Client: The target is the ribosome-associated translation inhibitor RaiA from Bacteroidota: MVIDFQSTNFKADRKLLDFISSKLAKLDHFHDRIVNATVYMKVDHVPDKNNKTLEIKINVADTQLFVTEHDRTFEAATDNALMALKNQLVKYKNRQVSS

The starting nanobody, numbered sequentially, is: EVQLVESGGGLVQAGGSLGLSCSASGLTVSNHATGWYRQAPGKQREFVARIYRNGGMSYADTVKGRFTISRDNAKNTVYLQMNSLKPEDTAVYYCSSEVRIDEYYWGQGTLVTVSS

Here is the predicted structure of the unmutated complex.
């Protein structure tokens, strides 16, 4: 799976990018119709620790699936986003089969 | 067809309390970060409070301990309980939901006036 990383107002380090890539690679093994992914990351201008926003967009054959998460770390947001994306992929796959 | 509709604004004396509601249609509030911003005349819109998908909450320093955000998923509604109100809390209060990164839906706003 090809992954594009976009970050706003901070510089994501390699360790973070490798973490996200490894998590998405596990999703790719579970669902073989994923074409590519884009990961958006920003640090919000809010006065607390829940200031990390992560959005994952995946292209699956003829549709796009999205999830946006907020958390204290990008790593936690990634884990939550992948749980939500797995659920969306199950729903998408069921629609493809139910003809 | 997404709508956020604020209610509960009005005139209240300093030290008083007021509860705001934000009813959503066309989106599910438990799936997004939803919260409150306010704008006083001649000032920039500022963050007040937000409740996240995971149930976490954030507050501006100026309202901590006085304001409480909450969410009722069955009613698809987010609330802002405002206590110990001050004249500087006078503003139009907007409900907002971030449905995609940097993409927000906004309500029309409800005016809160705190007189001293």
């Amino acid at each position: 799976m090809v992954i594009d990383f976009q970050s706003t107002n901070f510089k994501a380090d390699r360790k973070l990018l490798d973490f996200i890539s490894s998590k998405l690679a596990k999703l790719d093994h579970f669902h073989d119709r994923i074409v590519n992914a884009t990961v958006y990351m920003k640090v919000d201008h809010v006065p607390d620790k829940n200031n990390k926003t992560l959005e994952i967009k995946i292209n699956v054959a003829d549709t796009q699936l999205f999830v946006t998460e907020h958390d204290r770390t990008f790593e936690a947001a990634t884990d939550n986003a992948l749980m939500a994306l797995k659920n969306q992929l199950v729903k998408y796959k069921n629609r493809q089969v139910s003809s | 067809e997404v709508q956020l509709v604020e209610s509960g604004g009005g005139l209240v004396q300093a030290g008083g309390s007021l509860g705001l509601s934000c009813s959503a249609s066309g989106l599910t509030v438990s799936n997004h970060a939803t919260g409150w911003y306010r704008q006083a005349p001649g000032k920039q819109r500022e963050f007040v409070a937000r409740i996240y998908r995971n149930g976490g909450m954030s507050y501006a320093d100026t309202v901590k301990g006085r304001f409480t955000i909450s969410r009722d998923n069955a009613k698809n509604t987010v609330y802002l309980q405002m206590n110990s109100l001050k004249p500087e809390d006078t503003a139009v209060y907007y409900c907002s939901s971030e449905v995609r990164i940097d993409e927000y839906y906004w309500g029309q706003g409800t005016l809160v006036t705190v007189s001293s």

Consultant: All structures and binding effects here are computed, and would need experiments to confirm them.

Client: What does M57T/E98T/D102N do? Binder M57 in CDR2 grazes target D48 and N50. In CDR3, E98 and D102 form salt bridges with target K42, and E98 hydrogen-bonds to H70.

Consultant: Computed binding goes down, and the variant has no reliable placement. Removing both negative charges beside K42 is a plausible cause.

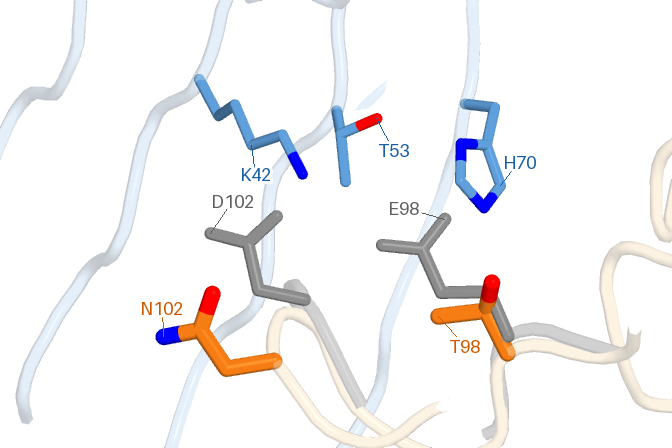
E98T and D102N near target K42, T53 and H70, with old side chains gray, new ones orange and target residues blue. These views use one predicted model apiece and draw its polar contacts as dashes; the text goes by what most predictions agree on, which may be fewer bonds.

Client: What about M57T/D102N/Y104D, which leaves E98 alone? Binder Y104 only brushes target K42.

Consultant: Predicted binding is essentially unchanged. N102 hydrogen-bonds to K42, T57 grazes N50, and D104 finds no lasting partner. This suggests E98T was the costly mutation before. The starting design stays.

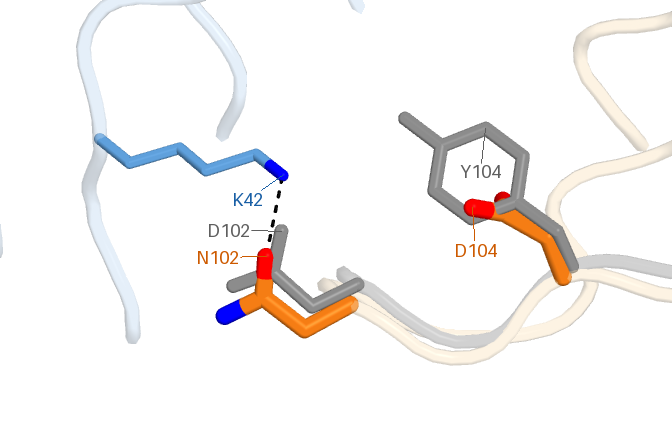
D102N and Y104D beside target K42.

Client: And R100T/I101W in CDR3? Binder R100 pairs with target E55 and rests against F66. I101 nestles among Y40, K42, T53 and E55, with a backbone hydrogen bond to E55.

Consultant: The modelled interaction gets much weaker, with no dependable pose. Threonine cannot supply the salt bridge, and tryptophan may be too bulky for this patch of target strands.

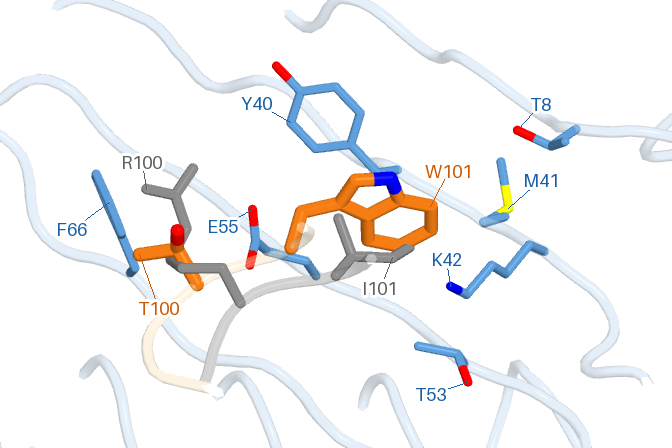
R100T and I101W near target Y40, K42, E55 and F66.

Client: In CDR2, how does R50L/Y52F/R53L fare? Binder R50 and R53 form salt bridges with target D44 and E69. Y52 lies against N50 and H70 and hydrogen-bonds to the N50 backbone.

Consultant: It is predicted to be very damaging, and no convincing complex emerges. These mutations strip away both charges and a hydroxyl, probably leaving the acidic surface without polar partners.

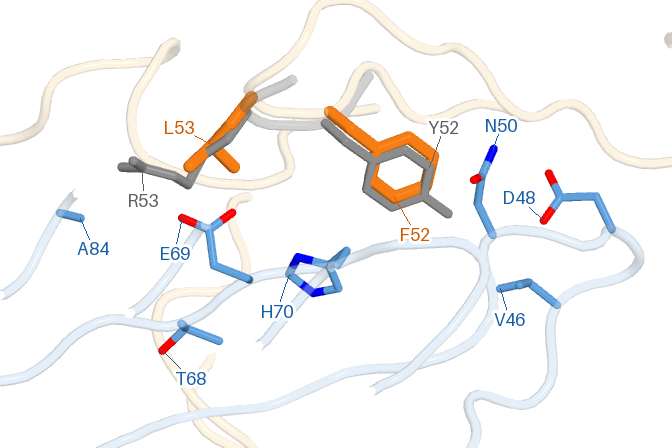
R53L and Y52F, overlaid on the earlier pose, near target N50, E69 and H70.

Client: What of S58H/I101N? Binder S58 in CDR2 hydrogen-bonds to target D48, and I101 sits by Y40 and T53.

Consultant: Predicted binding is sharply reduced, leaving the pose uncertain. Asparagine likely fills the isoleucine's niche poorly, though histidine may contribute too.

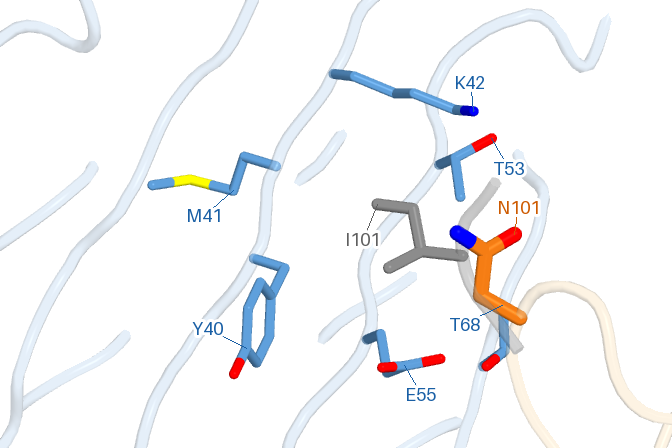
I101N among target Y40, K42, T53 and E55.

Client: And Y52N/S58R? That replaces the binder's ring against target N50 and H70, and its serine bonded to D48.

Consultant: Computed binding goes up, making this the best design so far. N52 keeps contact with H70, while R58 forms a salt bridge with D44 and leans on D48. Binder R50 also reaches H70, though E98 and I101 lose interactions with K42. Extra positive charge may suit this acidic loop, but neither mutation is isolated.

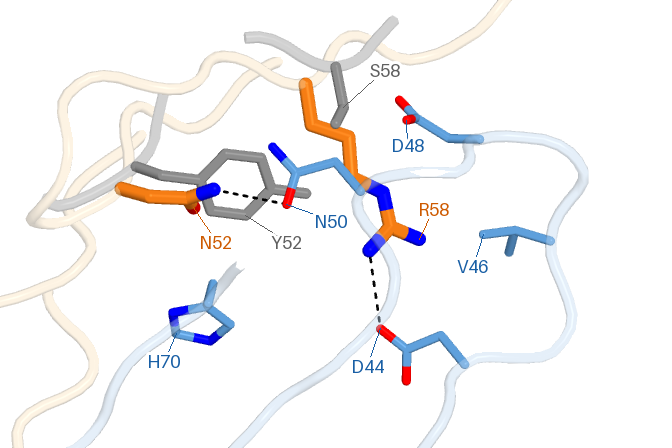
Y52N and S58R near target D44, D48, N50 and H70.

Client: From there, what does R50S/V99L/R100K do? Binder R50 now rests on target H70, and V99 grazes T68. R100 contacts E55 and F66, close to the like-charged K57.

Consultant: It is predicted to weaken binding greatly, and no trustworthy pose remains. Serine lacks arginine's reach, and lysine keeps the charge without the flat guanidinium group. Either could matter, as could the larger leucine.

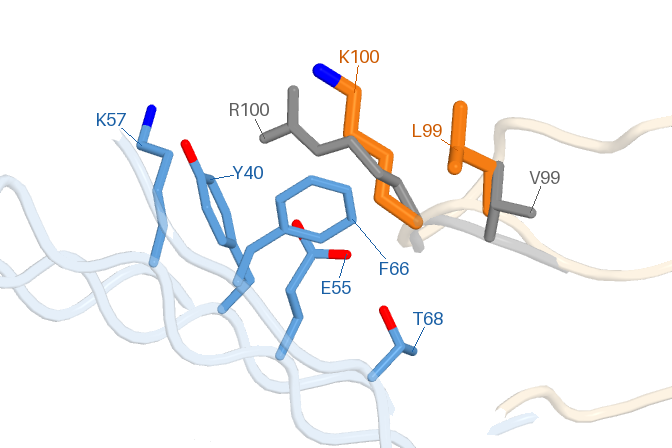
V99L and R100K near target E55, K57, F66 and T68.

Client: How about T34I/N52I/Y59K? Binder T34 in CDR1 and Y59 in CDR2 have no persistent target contact, while N52 touches H70.

Consultant: The modelled interaction gets stronger, so all three carry forward. The pose shifts: I52 lightly meets H70, D71 and N80, K59 makes a backbone hydrogen bond to N50, and framework F47 settles against D48 and N50. I34 stays off the target, and binder N54 loses its hydrogen bond to D71. The repositioning may help, but the contacts single out no mutation.

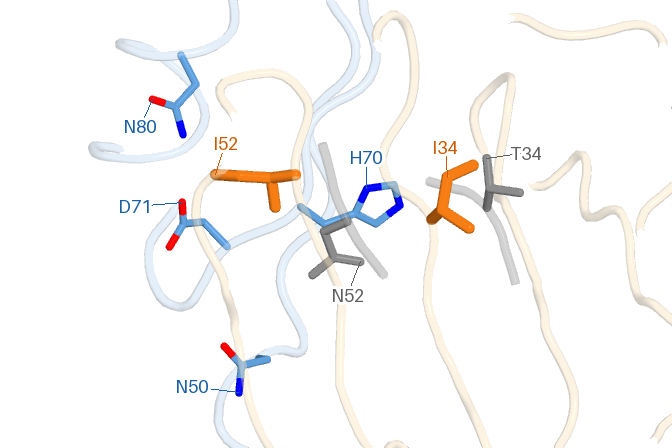
T34I and N52I, with target N50, H70, D71 and N80.

Client: What happens with R58S/D102N? In this pose, binder R58 forms a salt bridge with target D71, and D102 with K42.

Consultant: Predicted binding is improved, and this becomes the best design so far. The pose moves again. S58 touches V46 and hydrogen-bonds to D48, and N102 hydrogen-bonds to K42. Binder F47 moves onto V46 and P47, and R50 regains D44. Since D102N appeared in a neutral variant earlier, the restored serine may be what lets this target loop settle, although the surrounding sequence differs.

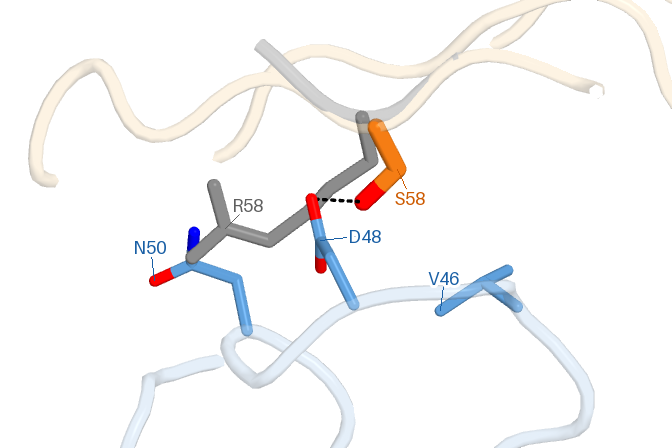
R58S near target V46, D48 and N50, with the old binder overlaid on the new pose.

Client: And I52V/M57F/S58Y? Binder I52 now lies against target N50, H70 and D71, M57 skims D48 and N50, and S58 meets V46 and D48.

Consultant: Computed binding drops steeply. V52 retains only H70, F57 makes no stable contact, and Y58 reaches N50, D71 and R72 in a shifted pose. Those gains apparently cannot replace the lost contacts of binder F47 with V46 and P47, and of R50 with D44.

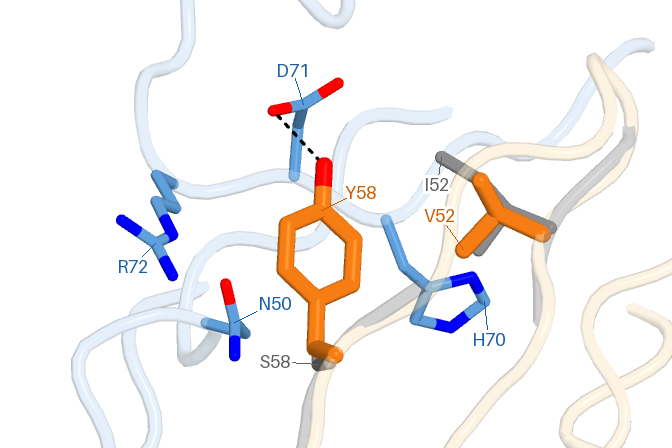
I52V and S58Y near target N50, H70, D71 and R72, with the old binder overlaid on the new pose.

Client: What about R50S/S58W? Binder R50 pairs with target D44, touches V46 and hydrogen-bonds to the N50 backbone. S58 holds the same loop at D48.

Consultant: Predicted binding falls a long way, and the binder has no clear placement. The variant gives up both polar holds on that loop, and tryptophan may crowd it.

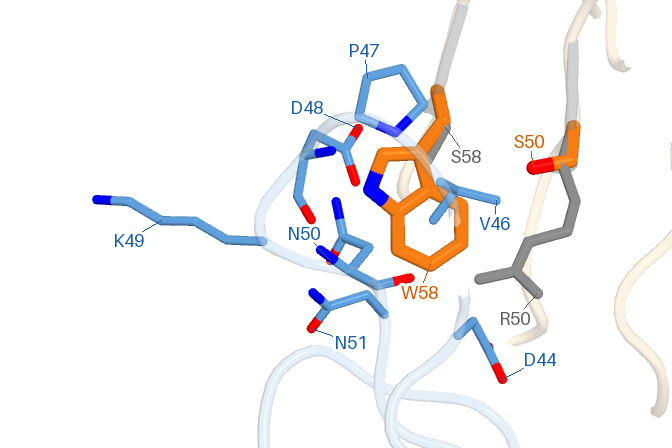
R50S and S58W, overlaid on the earlier pose, near target D44, V46, D48 and N50.

Client: How does N31R/I52Y/S58D fare? Binder N31 in CDR1 brushes target E69, I52 covers N50, H70 and D71, and S58 bonds to D48.

Consultant: This is predicted to be highly damaging. Y52 and D58 hydrogen-bond to N50, but R31 lands near the positive K91 and D58 near the negative D48. Repulsion probably contributes, and the shifted pose pulls binder F47 from V46 and P47, and R50 from D44.

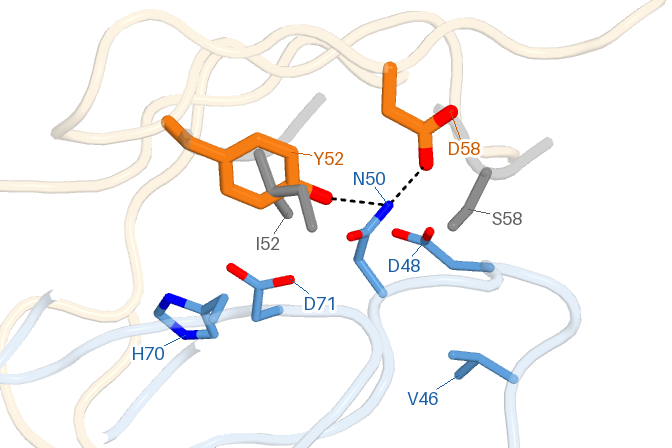
I52Y and S58D near target D48, N50, H70 and D71.

Client: And R53F/G56Q/Y104N? Binder R53 pairs with target E69 and touches N80. G56 and Y104 only skim N50 and K42, respectively.

Consultant: The modelled interaction weakens substantially, with no credible pose. Losing the E69 salt bridge is a likely cause, though replacing glycine could also strain CDR2.

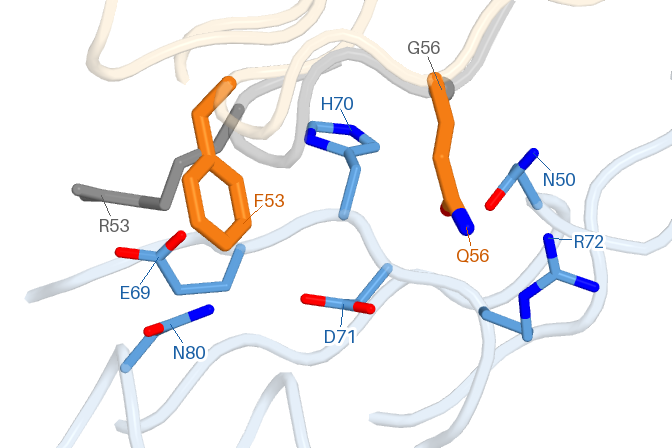
R53F and G56Q, overlaid on the earlier pose, near target N50, E69 and N80.

Client: What does I52F/K59G do? Binder I52 sits against target N50, H70 and D71, while K59 now just grazes P47.

Consultant: Computed binding goes down markedly. F52 keeps N50 and H70 but not D71, and G59 has no lasting contact. Binder R53 loses N80, and N54 loses its regained bond to D71. The ring may displace its neighbors, or glycine may loosen the backbone.

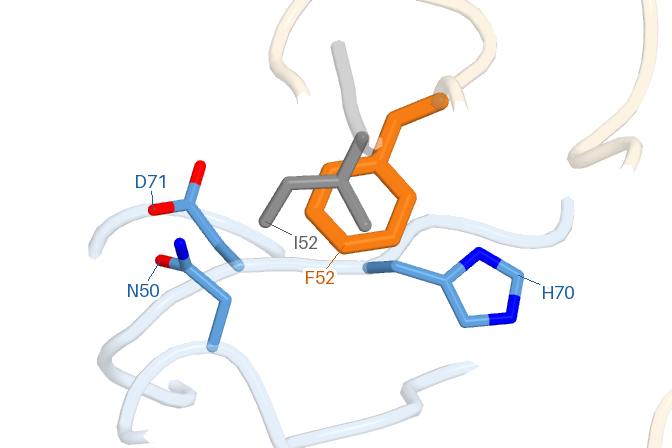
I52F beside target N50, H70 and D71.

Client: What of N54Q/R100E? Binder N54 hydrogen-bonds to target D71, and R100 lies against E55 and F66.

Consultant: Predicted binding is greatly reduced, and the pose is unresolved. Glutamate would face E55 with the same charge, likely turning attraction into repulsion. The longer glutamine may also miss D71.

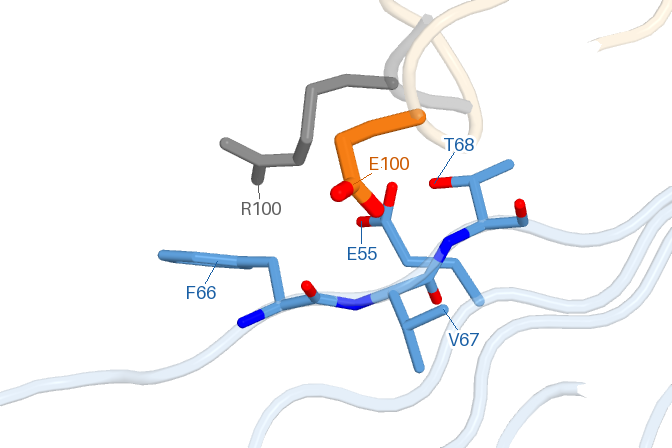
R100E, overlaid on the earlier pose, near target E55 and F66.

Client: And S58T/I101S? Binder S58 meets target V46 and D48, and I101 fills the space among Y40, K42, T53 and E55.

Consultant: The pair is predicted to weaken binding severely, with no reliable complex. Threonine keeps a hydroxyl, so serine's loss of nonpolar bulk at 101 seems the likelier cause.

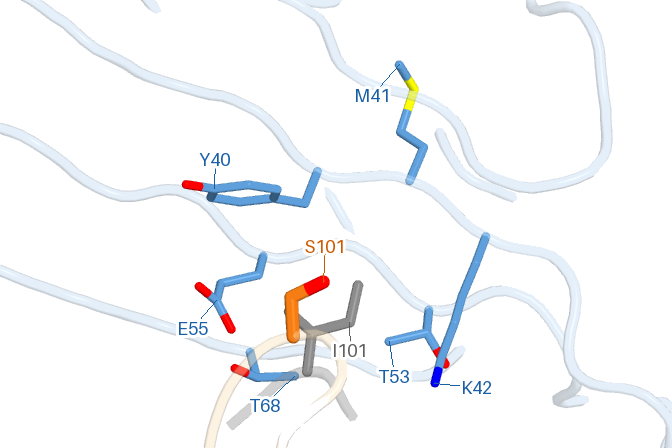
I101S among target Y40, K42, T53 and E55.

Client: How about G56I/I101M? Binder G56 lightly touches target N50, and I101 occupies that same niche.

Consultant: The modelled interaction gets far weaker. I56 rests on N50, and M101 keeps the old contacts while adding M41 and L54. However, binder R50 loses V46, I52 loses N50, and R53 loses N80. Those losses cluster in CDR2, hinting that I56 disturbs it, though methionine is not cleared.

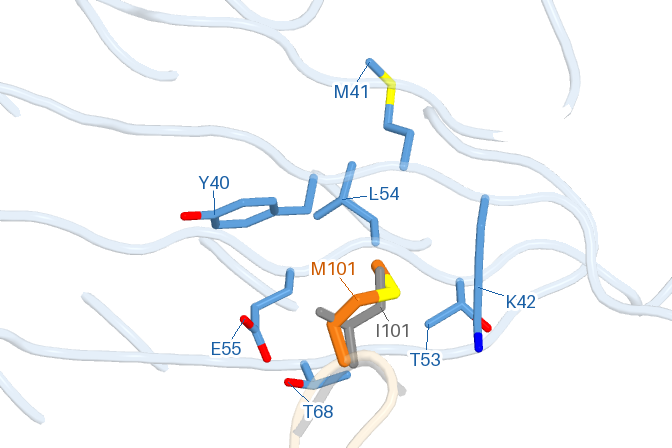
I101M near target Y40, M41, K42, T53, L54 and E55.

Client: Which design is best overall?

Consultant: The one carrying T34I/Y52I/Y59K/D102N, with serine restored at 58. Its predicted binding is far better than the start's, and its interface is modelled with confidence: EVQLVESGGGLVQAGGSLGLSCSASGLTVSNHAIGWYRQAPGKQREFVARIIRNGGMSKADTVKGRFTISRDNAKNTVYLQMNSLKPEDTAVYYCSSEVRINEYYWGQGTLVTVSS

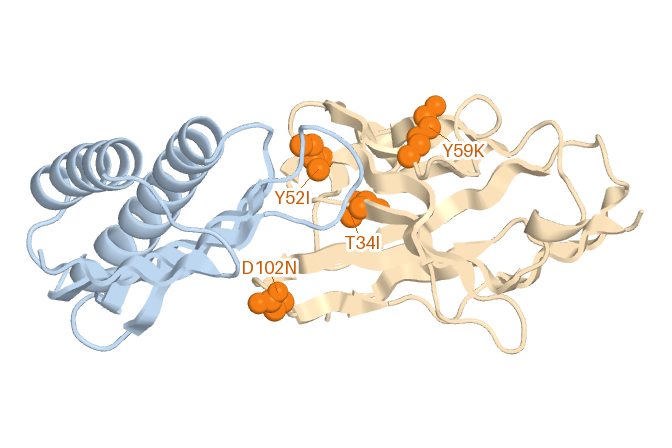
The final complex, with the target pale blue, the binder pale orange and side chains differing from the start as orange spheres.

Client: So what does this target want from a binder?

Consultant: The predictions favor arginines facing its acidic residues: binder R50 at D44, R53 at E69 and R100 at E55. Target K42 suits the acidic E98, which also bonds to H70, with a neutral N102 sufficient alongside. Branched nonpolar side chains fit at I101, by target Y40 and T53, and at I52, by N50, H70 and D71. Binder F47 covers V46 and P47, while the compact polar S58 and N54 bond to D48 and D71.

The predictions argue against removing those arginines, placing acids near target D48 or E55, putting small polar residues or tryptophan at 101, adding aromatic rings at 58, or replacing G56. Because the mutations came in groups, these preferences remain inferences, and extra contacts at one position can accompany weaker predicted binding when others are lost.